User: What chemical problem does this site on the DUF7167 domain-containing protein pose for an antibody Fv?

Target: MSEFNSIKVRLKLSIGFVIGNQEEDLLLSDYISEEEWNALGFFEKQEFVEKEILQEWANGYIEKSAEVLE

Starting Fv: VH: EVQLQQSGAELVKAGASVKLSCPASGLILLSYSIHWVKQRPEQGLEWIGRIFPETGSTKFDPKFQGKATITADTSSNTAYLQLSSLTSEDTAVYYCARQKKTGLGYWGQGTTLTVSS VL: DIQMTQSSSSFSVSLGDRVTITCKATEDRSSSLAWYQQKPGSAPRLLISGATILETGVPSRFSGSGSGKDYTLSITSLQTEDVATYYCQQLKGPRITFGGGTKLEIK

Computed backbone of the complex, before any changes:
């Protein structure tokens, strides 16, 4: 197994209640190939993790809606 | 009431392409991953792929690479599945579903696609 | 590549039975394990997420359990409306894999 395939991303979510806290370790290689990852600069790697992994994951635990009542 | 109201049944000739739609009401799709699932007659569920509409990022089962394209239109709150180079193996019901936590919590009613020779 | 194996494609059951459906996964990811019920002509319905967490509106006679790579869905007093096909599912990153399904049939 390549070293890339073992890289983990630790995700944490807090909404102000302990019962709502979520934490999970995911594999980076499930989201991006080594070639694509190595093509990213330092800040781009962090942006990828936050927007492509963290945001999708966190949104799964948050249900939001709004409706104008007429 | 949350609904994924899929487009109606399609009859399409082999070799053509089709684009199936999954408009949503009662929820905003933009922030949630949308998956597409295939089910052939009397068969099990096959995952096709998913889109995260907020970023436009897609992932597919290798079986569907090059066959399927998944897009989303945030202005119309609609996800789409396009299938190309249709064959009889593509005859199936196609479901769209919204991810909830680690599962698919909301499902459309399915669109039946029939591919004729 | 993740694979999910359901050991039986069908069971013959009687009303009131305790029914256990099994699913074997290639990876130990209980937090991602889900169960679905599908009746003919309808979309699947999510019953259980996280291997053990019952979804809102699902009858309490349904339960999920499992450890390692082996998972079970149990129905403790089978009702007529429970006659359906049941699928397990695992999520790994953005990817979903379904089991082959287990169909319940009344004797």

Model: The site is largely helical and rich in acidic side chains. A binder must supply partners for the carboxylates and backbone groups it takes away from water. All structures and outcomes here are computed, not measured.

Numbering runs sequentially along each chain, without an antibody scheme. Residues marked heavy or light are the binder's. Each design is compared with its parent, the best so far.

User: What do heavy E54P and light S31K do?

Model: The design is predicted to bind more tightly and becomes the parent. In CDR-L1, light Lys31 hydrogen-bonds to the target's Glu23 backbone and packs against Glu24, which serine only grazed, although light Arg29 loses its salt bridge there. In CDR-H2, heavy Pro54 touches target Gln55 less than glutamate did. Both substitutions make the binder more positive, which plausibly suits this surface.

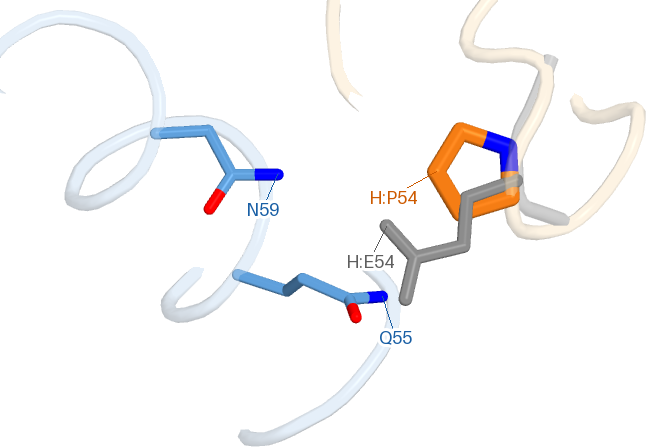
Heavy E54P near target Gln55 and Asn59, with the old side chain gray, the new orange and target residues blue. The close-ups each come from a single predicted structure, whose polar contacts are dashed; some don't hold up in repeat predictions, and the text doesn't count them.

User: And heavy R50T with light K31Y?

Model: Predicted binding is far weaker, so the parent stays. Heavy Thr50 in CDR-H2 loses arginine's salt bridge to target Glu56. Light Tyr31 packs on target Glu24 and Leu26 but drops lysine's backbone hydrogen bond. Losing positive charge probably costs more than the packing returns.

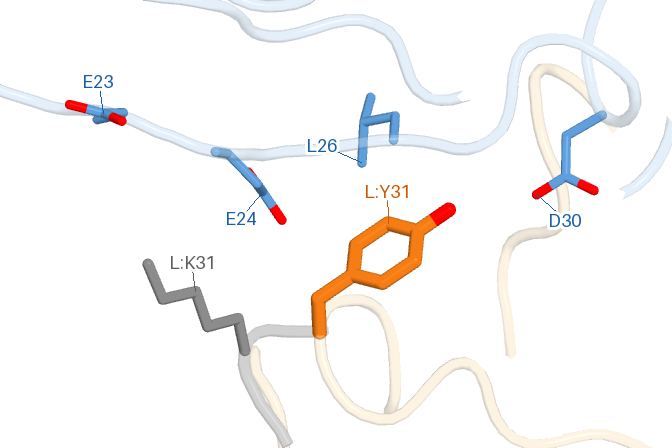
Light K31Y near target Glu23, Glu24, Leu26 and Asp30.

User: What about heavy R50Y and S57T?

Model: This pair is predicted to bind far more weakly. Heavy Tyr50 packs against target Glu56 and hydrogen-bonds to it, while heavy Thr57 in CDR-H2 keeps serine's bond to target Glu52 and adds packing. A neutral hydroxyl seems a poor replacement for the salt bridge.

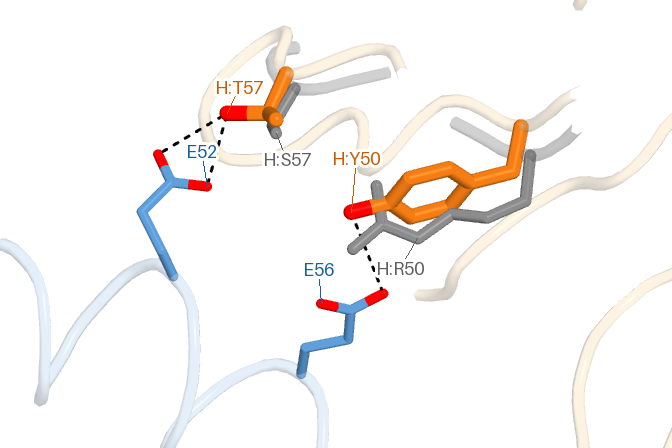
Heavy S57T and R50Y with target Glu52 and Glu56.

User: Heavy S31N with light G93I?

Model: Much weaker binding is predicted. In CDR-H1, heavy Asn31 retains the backbone hydrogen bond to target Asn59. In CDR-L3, where glycine hardly met the target, light Ile93 packs on its Tyr31, Glu56 and Trp57 and gains a backbone bond. Heavy Lys59 loses its bond to the target's Tyr31 backbone, but contacts alone don't explain such a drop.

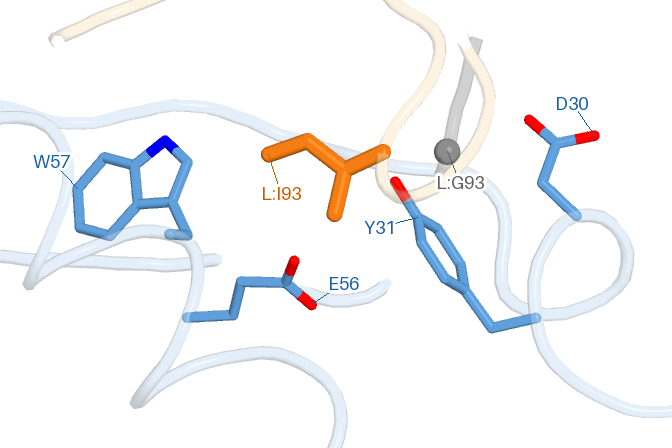
Light G93I among target Asp30, Tyr31, Glu56 and Trp57.

User: How do heavy S33T and light G93D fare?

Model: They are predicted to bind far more weakly. Heavy Thr33 in CDR-H1 preserves serine's hydrogen bond and packing with target Glu56. Light Asp93 gains contacts with target Leu26 and Tyr31 but brings its negative charge near Glu56, a likely repulsion. Heavy Ser57 also lets go of target Glu52.

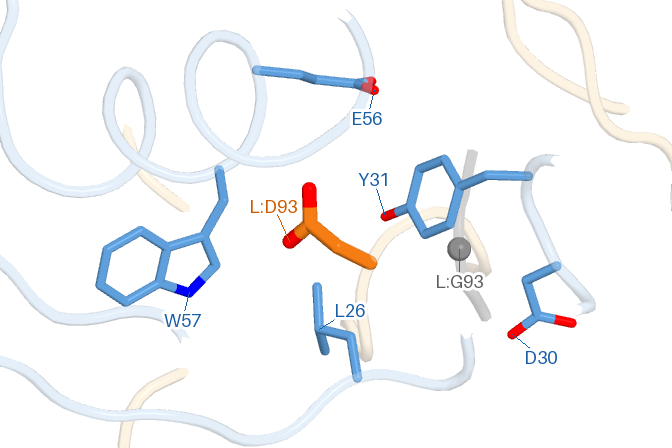
Light G93D near target Leu26, Asp30, Tyr31, Glu56 and Trp57.

User: Suppose heavy S57T comes with heavy Y106I.

Model: The design is expected to bind more weakly. Heavy Thr57 again adds packing to its bond with target Glu52. In CDR-H3, heavy Ile106 loses tyrosine's faint touch on target Glu63. These small changes leave the cause unclear.

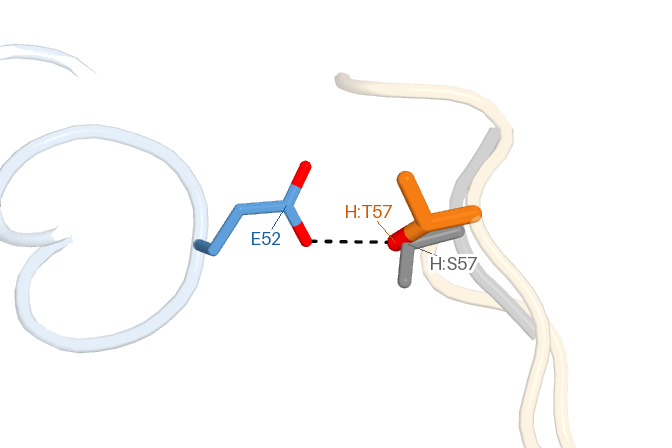
Heavy S57T beside target Glu52.

User: What of heavy F52Y and P54L?

Model: Binding is predicted to weaken. Heavy Tyr52 in CDR-H2 keeps phenylalanine's packing on target Gln55 and Glu56 and adds a bond to the Glu56 backbone. Heavy Leu54, like proline, just brushes target Gln55. Burying a hydroxyl or losing proline's rigidity might offset the new bond.

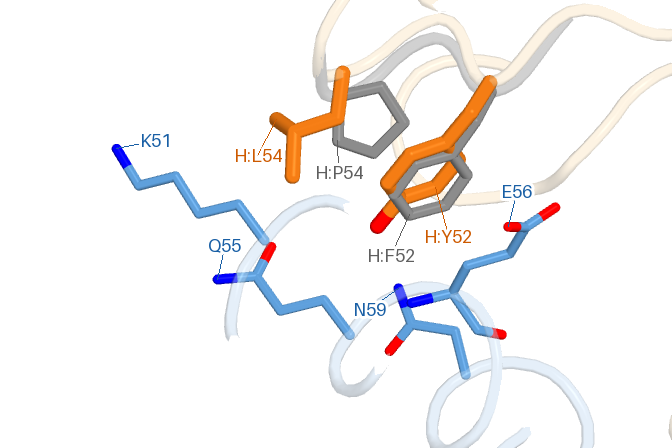
Heavy F52Y and P54L near target Lys51, Gln55, Glu56 and Asn59.

User: Heavy S57Y and light R29V?

Model: The prediction is far weaker binding, with no reliable pose from which to read contacts. In the parent, heavy Ser57 hydrogen-bonds to target Glu52, and light Arg29 in CDR-L1 skims target Leu26 and Asp30. The ring may not fit, or the charge may be missed.

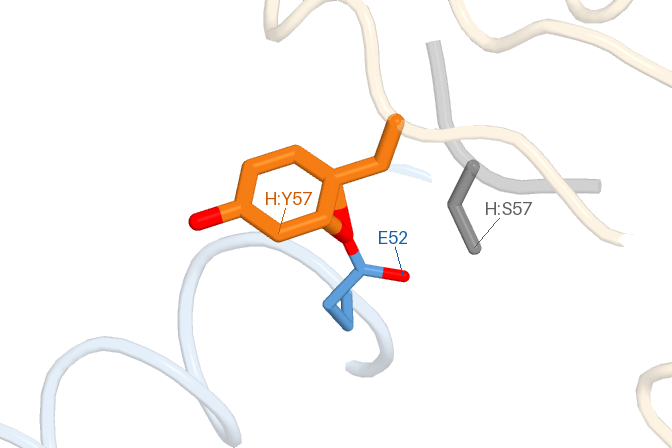
Heavy S57Y with target Glu52.

User: What happens with heavy Y32L and light P94A?

Model: The Fv is predicted to bind much more weakly, and its pose shifts. In CDR-H1, heavy Leu32 packs on target Glu56, Asn59 and Gly60 but cannot make tyrosine's hydrogen bonds to the Ile62 and Lys64 backbone. In CDR-L3, light Ala94 loses most of proline's packing on target Tyr31. Either loss could unseat the binder.

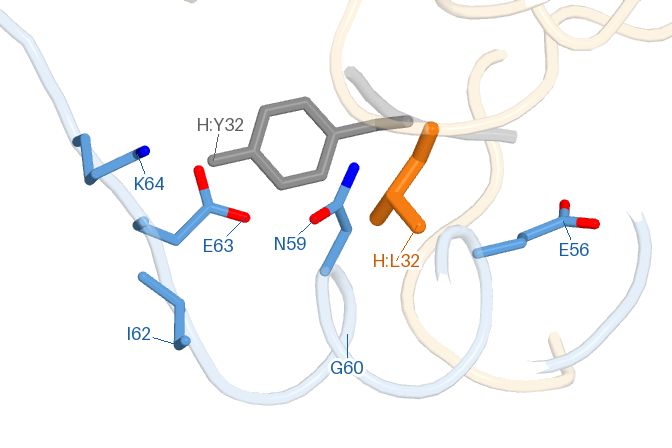
Heavy Y32L near target Glu56, Asn59, Gly60 and Ile62 to Lys64.

User: And heavy R50Y with T55M?

Model: Predicted binding falls sharply. Heavy Tyr50 bonds to target Glu52, leaving Glu56 without that salt bridge. In CDR-H2, heavy Met55 packs on target Glu47 and Lys51, giving up threonine's hydrogen bond to Glu52. Heavy Tyr32 and Lys101 lose backbone bonds too, suggesting a disturbance across the interface.

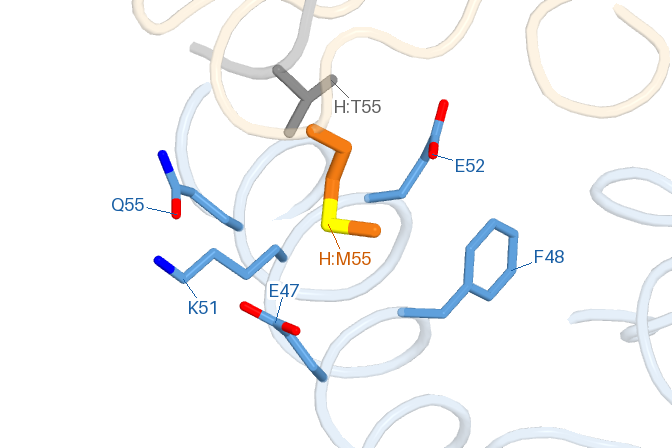
Heavy T55M near target Glu47, Phe48, Lys51, Glu52 and Gln55.

User: Heavy Y106R and light G93H?

Model: Far weaker binding is predicted, and no dependable pose emerges. Heavy Tyr106 and light Gly93 only grazed the target in the parent. Histidine may crowd CDR-L3, but the cause is uncertain.

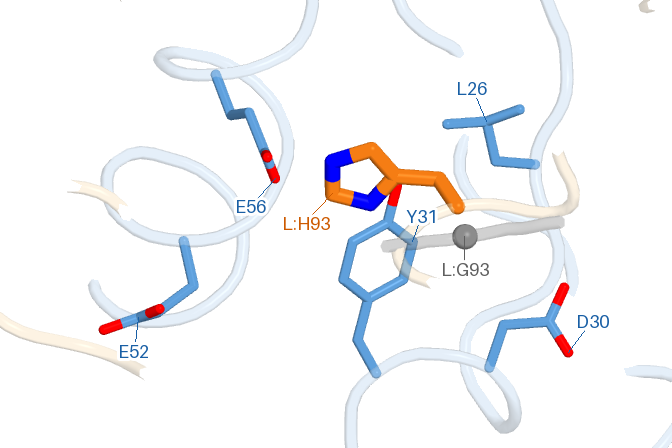
Light G93H, laid onto the parent's pose, near target Leu26, Asp30, Tyr31, Glu52 and Glu56.

User: What about heavy Y32T with light G93S?

Model: This design is also predicted to bind far more weakly. Heavy Thr32 still packs on target Asn59 but appears too short to reach the Ile62 and Lys64 backbone. Light Ser93 gains hydrogen bonds to target Tyr31 and packing on Leu26, apparently without compensating.

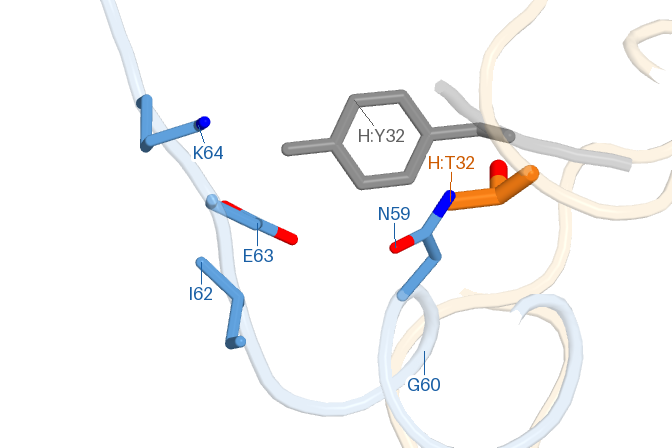
Heavy Y32T near target Asn59, Gly60 and Ile62 to Lys64.

User: How about light L91K and I96L?

Model: Tighter binding is predicted, making this the new parent. Neither CDR-L3 position had steady target contact, and light Leu96 still has none. Light Lys91 now forms a salt bridge with target Glu56, and light Arg29 gains one with target Asp30. Charge pairing is the likely benefit, though neither substitution appears alone.

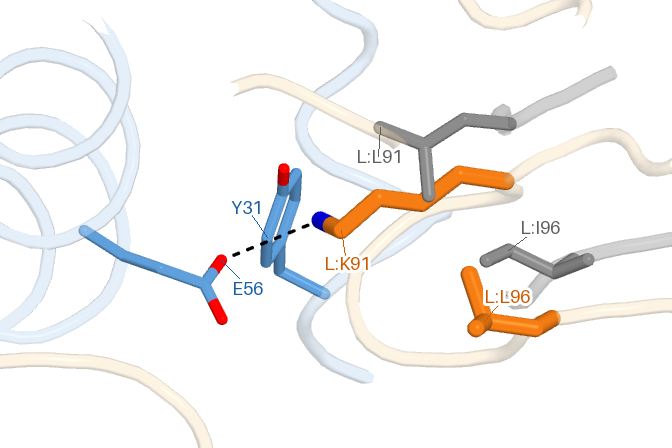
Light L91K and I96L near target Tyr31 and Glu56.

User: And heavy S31D with light S32G?

Model: The pair is predicted to bind more tightly and is carried forward. Heavy Asp31 keeps the backbone bond to target Asn59 and adds a salt bridge to Lys64, suggesting that an acid suits this basic spot. Light position 32 in CDR-L1 has no steady contact before or after. Heavy Gln99 gains a bond to the target's Glu56 backbone and packing on Gly60, while light Lys91 loses its salt bridge.

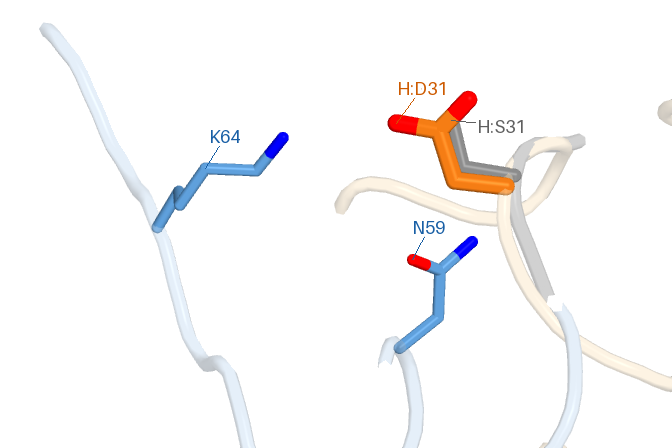
Heavy S31D with target Asn59 and Lys64.

User: Heavy S33T with light R29N?

Model: Predicted binding is weaker than the new parent's. Heavy Thr33 engages target Glu56 as serine did, but light Asn29 loses arginine's salt bridge to target Asp30. Although light Lys92 takes over that pairing, heavy Gln99 loses its backbone bond. Either the lost charge or the added methyl could be responsible.

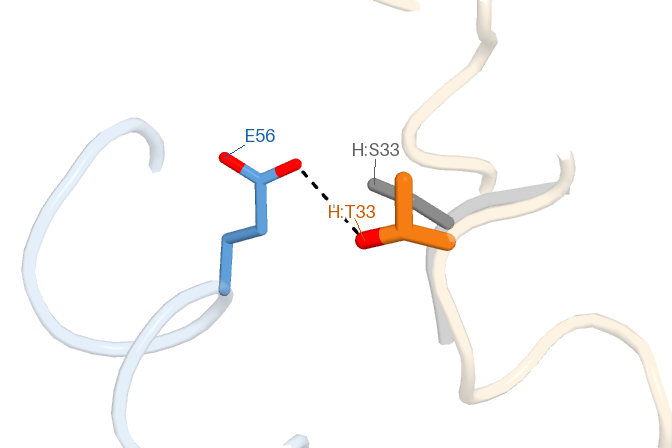
Heavy S33T beside target Glu56.

User: What do heavy F52Y and light G93S give?

Model: They are predicted to bind more weakly. Heavy Tyr52 adds hydrogen bonds to target Gln55, Asn59 and the Glu56 backbone, and light Ser93 packs on target Leu26 and Tyr31. Meanwhile, heavy Ile28 and Tyr106 lose packing on target Lys64 and Glu63, respectively. The new bonds may merely replace bonds to water.

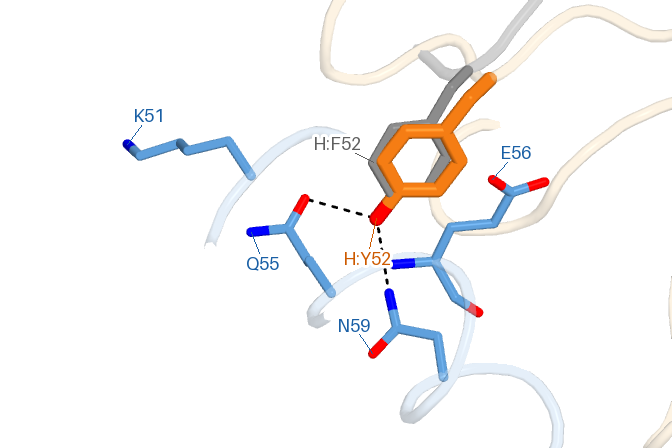
Heavy F52Y near target Lys51, Gln55, Glu56 and Asn59.

User: Heavy T55I and K100P?

Model: Much weaker binding is expected. Heavy Ile55 keeps the packing on target Lys51 and Glu52 but lacks the hydroxyl that bonded to Glu52. Heavy Pro100 removes a charge near target Glu63 and may reshape CDR-H3, since neighboring heavy Gln99 loses its contacts.

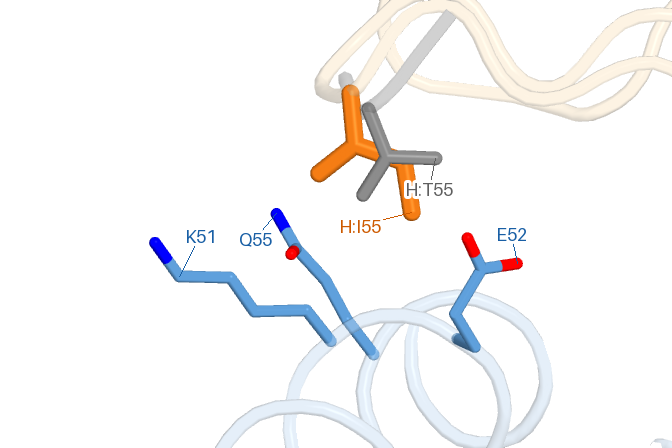
Heavy T55I near target Lys51, Glu52 and Gln55.

User: And heavy Y32Q with light G93A?

Model: The design is predicted to bind far more weakly. Heavy Gln32 bonds to the target's Glu56 backbone instead of Ile62's and loses the ring's packing on Asn59 and Gly60. Light Ala93 adds packing on target Tyr31. Heavy Gln99 and Lys101 lose backbone bonds, so the tyrosine may also support CDR-H3.

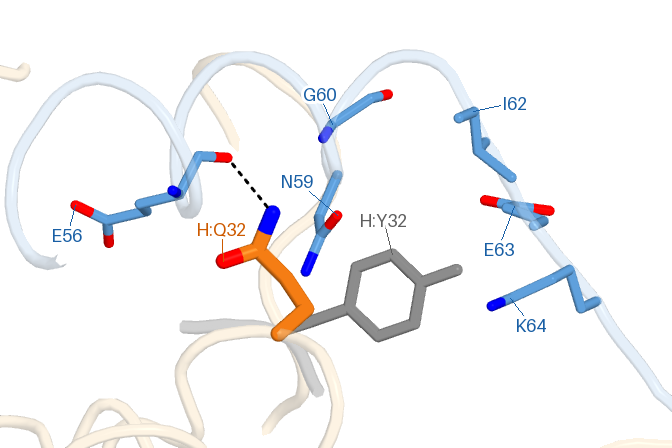
Heavy Y32Q near target Glu56, Asn59, Gly60 and Ile62 to Lys64.

User: Which design is best overall?

Model: The one carrying heavy S31D and E54P with light S31K, S32G, L91K and I96L. It is predicted to bind far more tightly than the start, with a confidently modelled interface.

Its sequence: VH: EVQLQQSGAELVKAGASVKLSCPASGLILLDYSIHWVKQRPEQGLEWIGRIFPPTGSTKFDPKFQGKATITADTSSNTAYLQLSSLTSEDTAVYYCARQKKTGLGYWGQGTTLTVSS VL: DIQMTQSSSSFSVSLGDRVTITCKATEDRSKGLAWYQQKPGSAPRLLISGATILETGVPSRFSGSGSGKDYTLSITSLQTEDVATYYCQQKKGPRLTFGGGTKLEIK

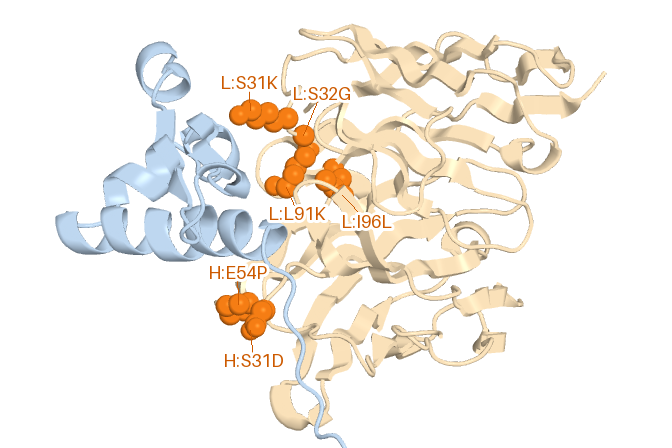
The final complex, with the target pale blue, the binder pale orange and side chains that differ from the start as orange spheres.

User: What does this target want from a binder?

Model: The predictions favor well-placed charges: heavy Arg50 against target Glu56, heavy Arg98 against target Glu63, light Arg29 against target Asp30, light Lys31 by target Glu24, and heavy Asp31 against target Lys64. Light Lys91 also comes with a gain, though its salt bridge does not persist.

They favor small hydroxyl side chains at heavy 33 for target Glu56 and at heavy 55 and 57 for target Glu52. Heavy Phe52 supplies aromatic packing on the helix, while heavy Tyr32 both packs and reaches the backbone of the following loop.

Avoid replacing heavy Arg50, Tyr32 or Thr55, adding an acid near target Glu56, or enlarging light Gly93. Every design with a side chain at light 93 is predicted to bind more weakly, even with added contacts, perhaps because the loop needs glycine's flexibility. Since the substitutions come in pairs, each single-position preference remains an inference.